Side-chain edits in a minibinder against a winged helix-turn-helix protein

The target was a winged helix-turn-helix domain-containing protein from Bacillota.

Target sequence: MKYKDISLNPDTHEVLQREQVLDLTTKEYELLKYLLSNQKMILTREQILNHVWGKDYFGDVRTVDTHIRRLRKKLGESYIQTKIGTGYIMGDINE

Starting minibinder sequence: SEEEQKRALIALLDILIGLAEAGKVEKLANEFENFMPAIALPVKKIIKEEAKEAVRVHNDVLSADTEEEQKKHREELIKVFEKIKKKLQ

Every structure here was predicted by computer, and every outcome was calculated from the modelled interface rather than measured.

1. The first mutant changed binder asparagine 59 to arginine and glutamate 67 to proline, and it was predicted to bind better than the starting design. In helix 3, Asn59 had hydrogen-bonded to target Thr63 and rested against Thr66. Arg59 kept that bond, lay against target Arg62 and Thr63, and formed a salt bridge with target Asp60, which may have offset the like charge of Arg62. Position 67, in helix 4, made no steady target contact before or after. Neither edit was tested alone, and both entered the working design.

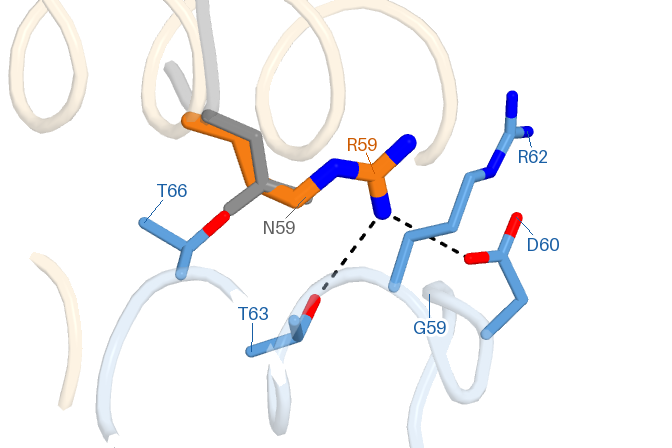
Asparagine 59 to arginine, with the old side chain gray, the new one orange, and target Gly59, Asp60, Arg62, Thr63 and Thr66 blue. Throughout, dashed lines are the polar contacts of just the one model drawn; some don't hold up in repeat predictions, and the text doesn't count them.

2. Versus the working design, the arginine 59 to leucine mutant was predicted to be the stronger binder. Leu59 gave up the salt bridge and hydrogen bond but nestled against target Arg62, Thr63 and Thr66. Binder Asp60 regained a salt bridge to target Arg62, although some contacts elsewhere disappeared. Threonine methyl groups and the arginine stalk offer nonpolar surface, which leucine probably covered without charge repulsion. Leu59 was kept.

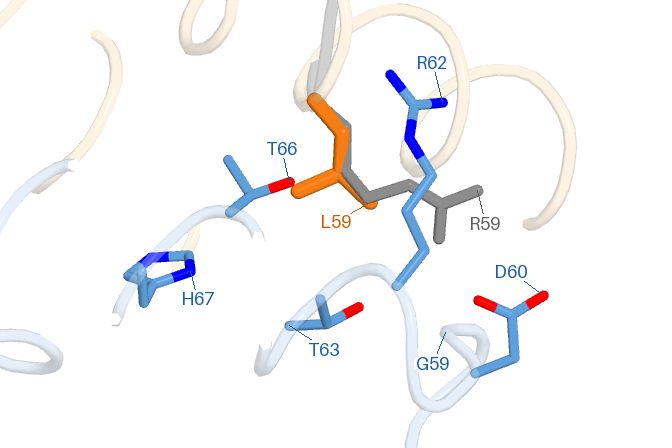
Arginine 59 to leucine, among target Asp60, Arg62, Thr63, Thr66 and His67.

3. With lysine 24 changed to leucine, recognition of the target was expected to continue essentially unaltered. Neither side chain at this binder loop position made steady contact with the target. The working design kept Lys24.

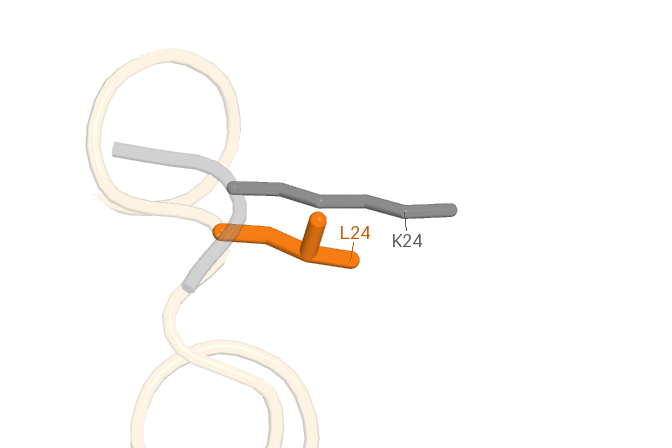
Lysine 24 to leucine, with no target residue near enough to draw.

4. Where glutamate 26 was changed to aspartate, predicted affinity was roughly preserved. Both acids, in helix 2, formed salt bridges with target Arg70 and Lys74. The shorter one also touched target Thr25 and sat near the like charge of target Asp23 instead of Glu28. Negative charge seemed to matter more than length, and Glu26 stayed.

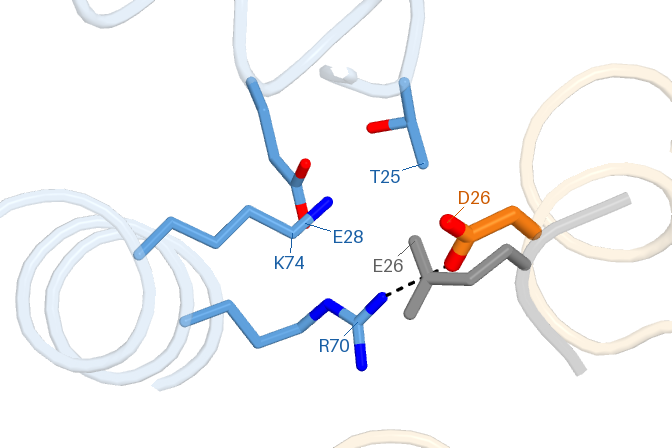
Glutamate 26 to aspartate, beside target Thr25, Glu28, Arg70 and Lys74.

5. Changing leucine 62 to valine on the binder sent computed binding far below that of the working design. From helix 3, Leu62 had leaned on target Thr66 and Arg70, whereas valine only grazed them. Being hydrophobic was apparently not enough without leucine's reach, and valine's early branching also suits helices less well. The edit was dropped.

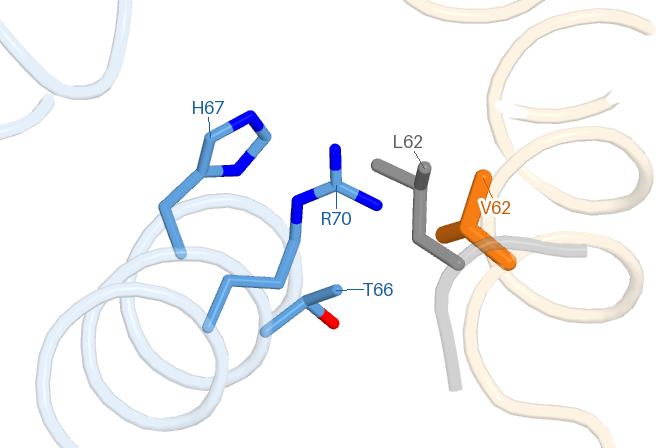
Leucine 62 to valine, facing target Thr66, His67 and Arg70.

6. For the mutant combining lysine 44 to tyrosine with leucine 59 to tyrosine, modelled binding was far worse. Lys44, in helix 3, had hydrogen-bonded to the backbone of target Asp56 and touched Phe58, while binder Leu59 had covered target Arg62, Thr63 and Thr66. The mutant could not be placed reliably on the target. A bulky ring may have fitted poorly at either site, and neither edit was kept.

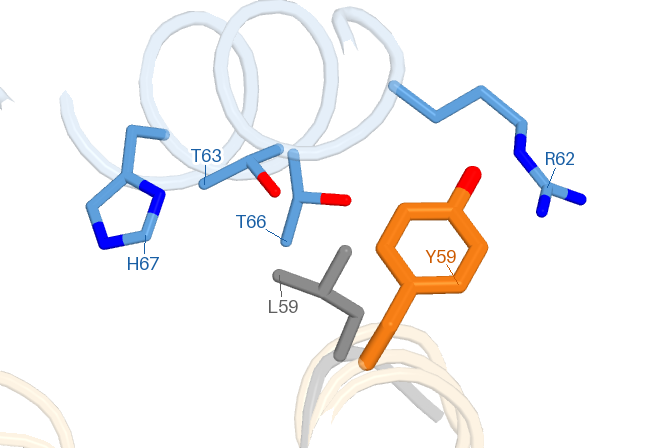
Leucine 59 to tyrosine, with target Arg62, Thr63, Thr66 and His67.

7. Compared with the working design, the aspartate 60 to leucine mutant was predicted to be about as good a binder. This helix 3 position lost its salt bridge to target Arg62, and leucine found no steady partner. The bridge was perhaps worth little, as is common for exposed ion pairs, or was offset by a regained hydrogen bond from the backbone of binder Leu62 to target Arg70. The binder kept Asp60.

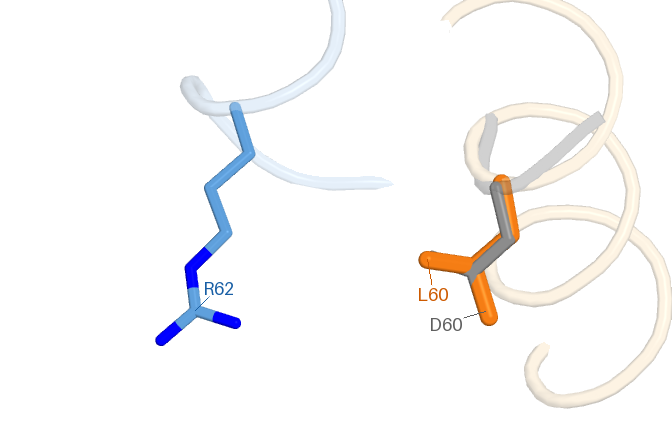
Binder aspartate 60 to leucine, near target Arg62.

8. Once asparagine 30 was changed to leucine and leucine 62 to glutamine, recognition was expected to deteriorate sharply. Asn30, in helix 2, had touched target Thr25 and hydrogen-bonded to the side chain and backbone of Thr26, and binder Leu62 had lain against target Thr66 and Arg70. No dependable model of the complex emerged. Leucine's side chain cannot make hydrogen bonds and glutamine offers less nonpolar surface, so either edit could have been responsible. Both were discarded.

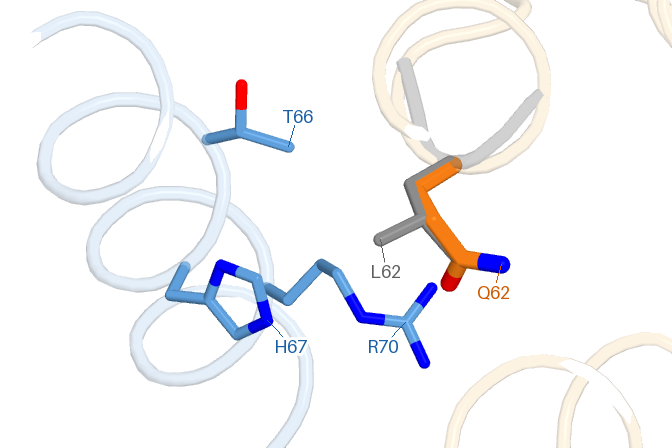
Leucine 62 to glutamine, overlaid on the earlier design's pose, with target Thr66, His67 and Arg70.

9. Where valine 55 was changed to arginine, predicted affinity fell steeply. Val55, in helix 3, had sat against target Tyr57, but the mutant's placement was uncertain. A long, charged side chain plausibly could not fit where a small nonpolar one had been. Val55 remained.

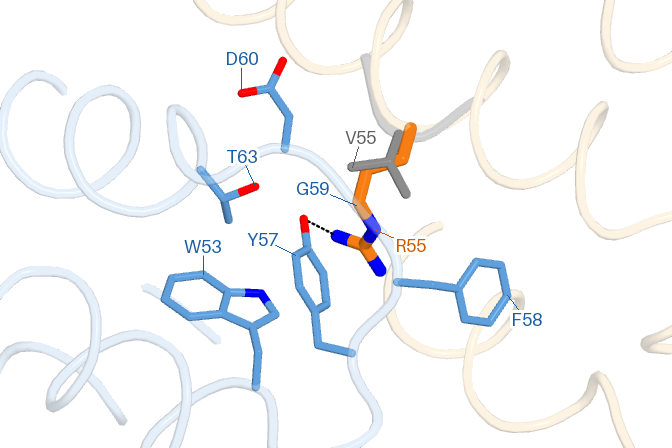
Valine 55 to arginine, among target Trp53, Tyr57, Phe58, Gly59, Asp60 and Thr63.

10. Changing phenylalanine 32 to glutamine brought computed binding down relative to the working design. Phe32, in helix 2, had only brushed target Tyr57, and glutamine made no steady contact. So faint a contact hardly explained the loss, though the ring may also have supported the binder's own fold. Phe32 was retained.

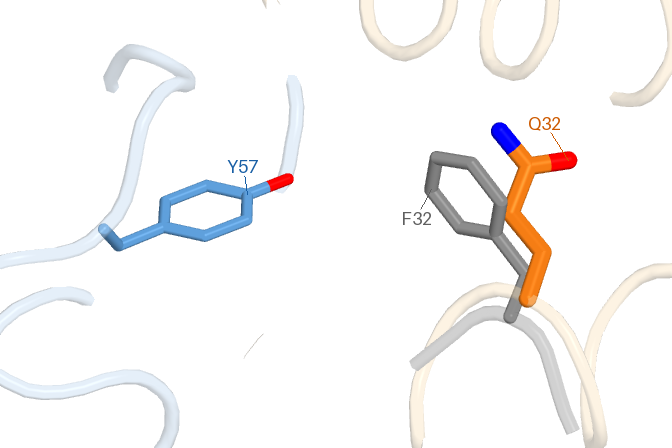
Phenylalanine 32 to glutamine, near target Tyr57.

11. For the lysine 48 to glutamate mutant, modelled binding was much the same. Both side chains merely skimmed target Phe58 from helix 3, suggesting that charge mattered little here. The working design was unchanged.

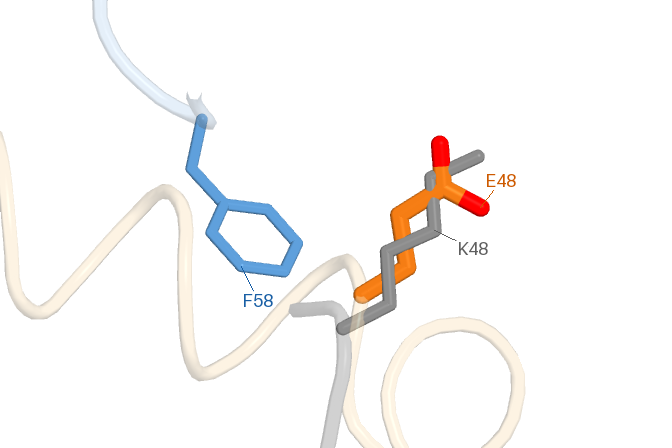
Lysine 48 to glutamate, beside target Phe58.

12. Against the working design, the valine 55 to leucine mutant was predicted to be the weaker binder. Leucine kept valine's contact with target Tyr57 and also reached Phe58, so added contact did not mean a better fit. Together with the arginine result, this suggested limited room at position 55. Valine stayed.

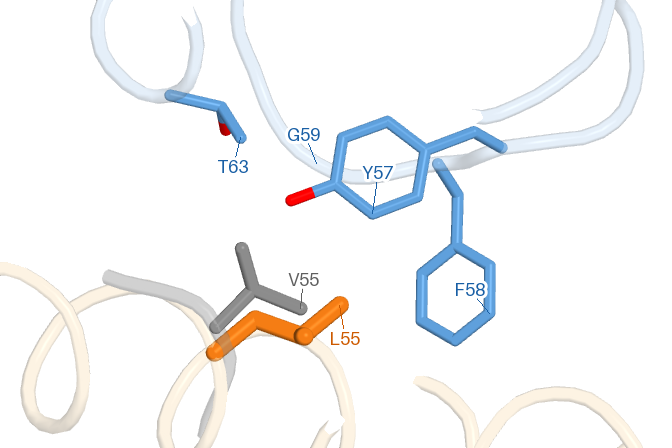
Valine 55 to leucine, with target Tyr57, Phe58, Gly59 and Thr63.

13. With leucine 62 changed to serine, recognition was expected to deteriorate. Serine traded the packing against target Thr66 and Arg70 for a hydrogen bond to Arg70, whose salt bridge shifted from binder Glu26 to binder Glu33. The new bond may explain why serine cost less than valine, but it apparently could not replace leucine's nonpolar bulk. The edit was set aside.

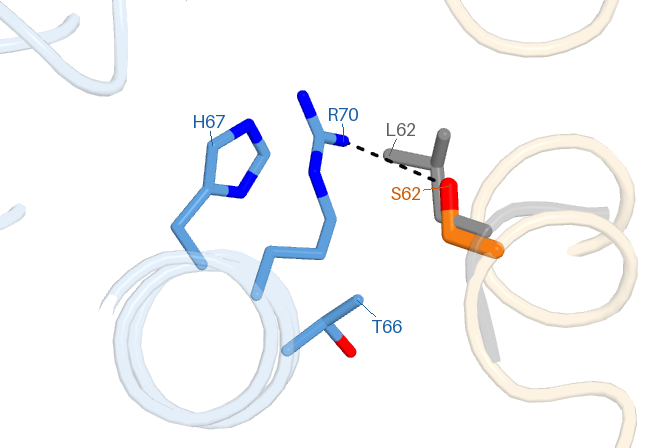
Leucine 62 to serine, facing target Thr66, His67 and Arg70.

14. Where asparagine 34 was changed to tyrosine, predicted affinity declined. Asn34, in helix 2, had made glancing contact with target Thr26, and tyrosine found no lasting partner. These contacts left the decline unexplained. Asn34 was kept.

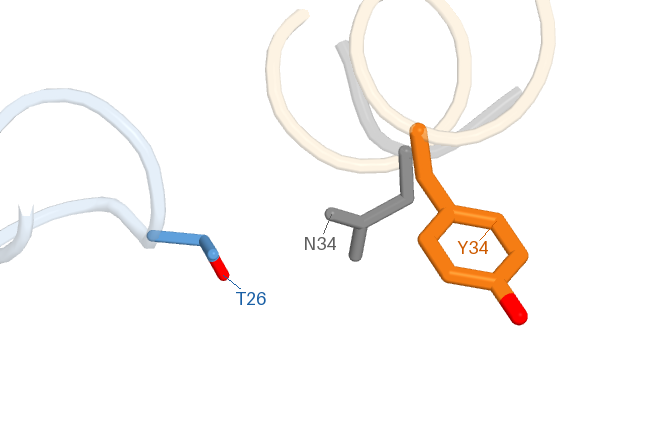
Asparagine 34 to tyrosine, near target Thr26.

15. Changing leucine 59 to lysine together with alanine 64 to lysine drove computed binding far down. Leu59 had covered target Arg62, Thr63 and Thr66, and Ala64, in a binder loop, had just reached target Lys73. The mutant gave no trustworthy bound arrangement. Repulsion from this basic stretch of the target was possible, but arginine had been tolerated at position 59, so charge there was not a sufficient explanation. Neither edit was isolated or carried forward.

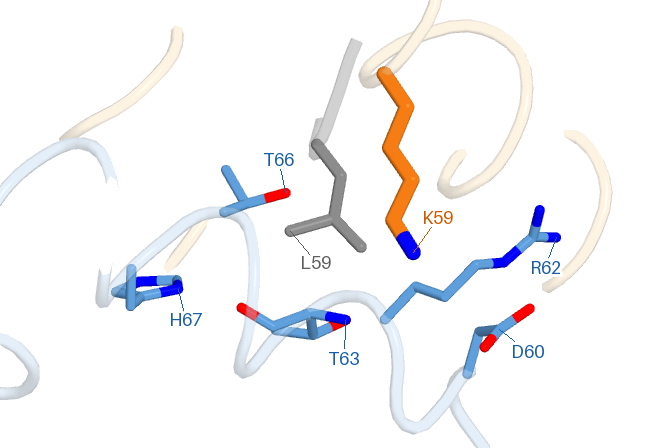
Leucine 59 to lysine, among target Asp60, Arg62, Thr63, Thr66 and His67.

16. For the leucine 41 to glutamate mutant, modelled binding was far better. Neither residue at this binder loop position touched the target steadily, so direct contacts did not explain the gain. Elsewhere, binder Ile39 and Lys48 settled against target Phe58, and binder Glu33 moved its hydrogen bond from target His67 to Tyr57. Glutamate may have favored a loop shape that presented these residues better. Glu41 joined the working design.

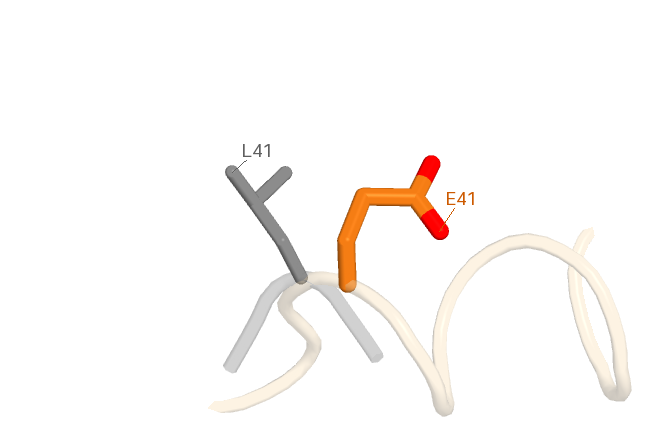
Leucine 41 to glutamate, with no target residue close enough to show.

17. Versus this working design, the leucine 59 to proline mutant was predicted to be a much weaker binder. In place of leucine's packing against target Arg62, Thr63 and Thr66, there was no reliable model of the complex. Proline lacks the backbone hydrogen that helical bonding needs and probably distorted helix 3. Leu59 stayed.

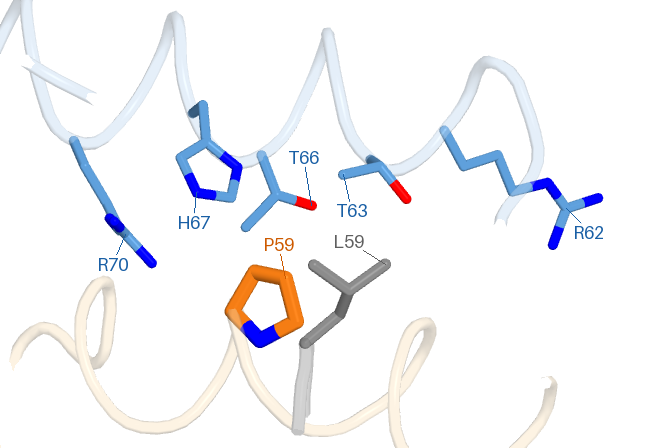
Leucine 59 to proline, with target Arg62, Thr63, Thr66, His67 and Arg70.

The best design overall was mutant 16, which was predicted to bind far better than the start and had a confidently modelled interface. Its net edits were leucine 41 to glutamate, asparagine 59 to leucine and glutamate 67 to proline.

Final sequence: SEEEQKRALIALLDILIGLAEAGKVEKLANEFENFMPAIAEPVKKIIKEEAKEAVRVHLDVLSADTPEEQKKHREELIKVFEKIKKKLQ

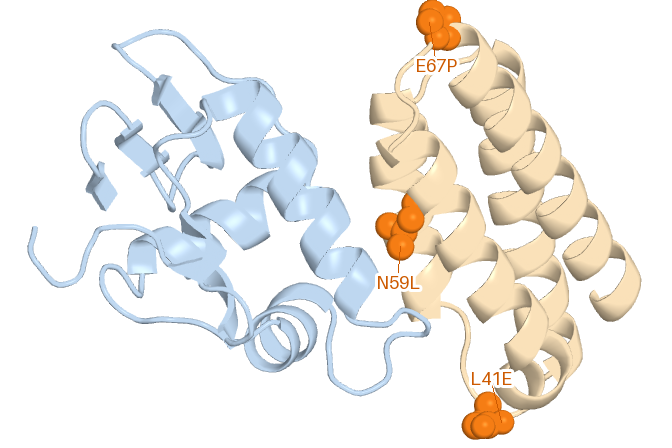
The whole final complex, with the target pale blue, the binder pale orange, and side chains that differ from the start as orange spheres.

The predictions favored leucines at binder positions 59 and 62, covering the target helix that carries Arg62, Thr63, Thr66 and Arg70. Against the target loop bearing Tyr57 and Phe58, they favored a compact valine at binder position 55, with binder Met36, Ile39, Lys44, Lys48, Ala51 and Lys52 also gathered around Phe58.

Polar contacts completed the modelled interface. Either acid served at binder position 26, opposite target Arg70 and Lys74. Binder Asn30 and Glu33 hydrogen-bonded to target Thr26 and Tyr57 respectively, and binder Asp65 paired with target Arg69, though none of these was tested alone. The predictions also favored binder Glu41, Phe32 and Asn34 despite little or no direct contact.

They disfavored larger residues at binder position 55, shorter ones at 62 and proline at 59. The paired edits that put tyrosine or lysine at 59, or glutamine at 62, also fared badly, although their partner edits may have been responsible.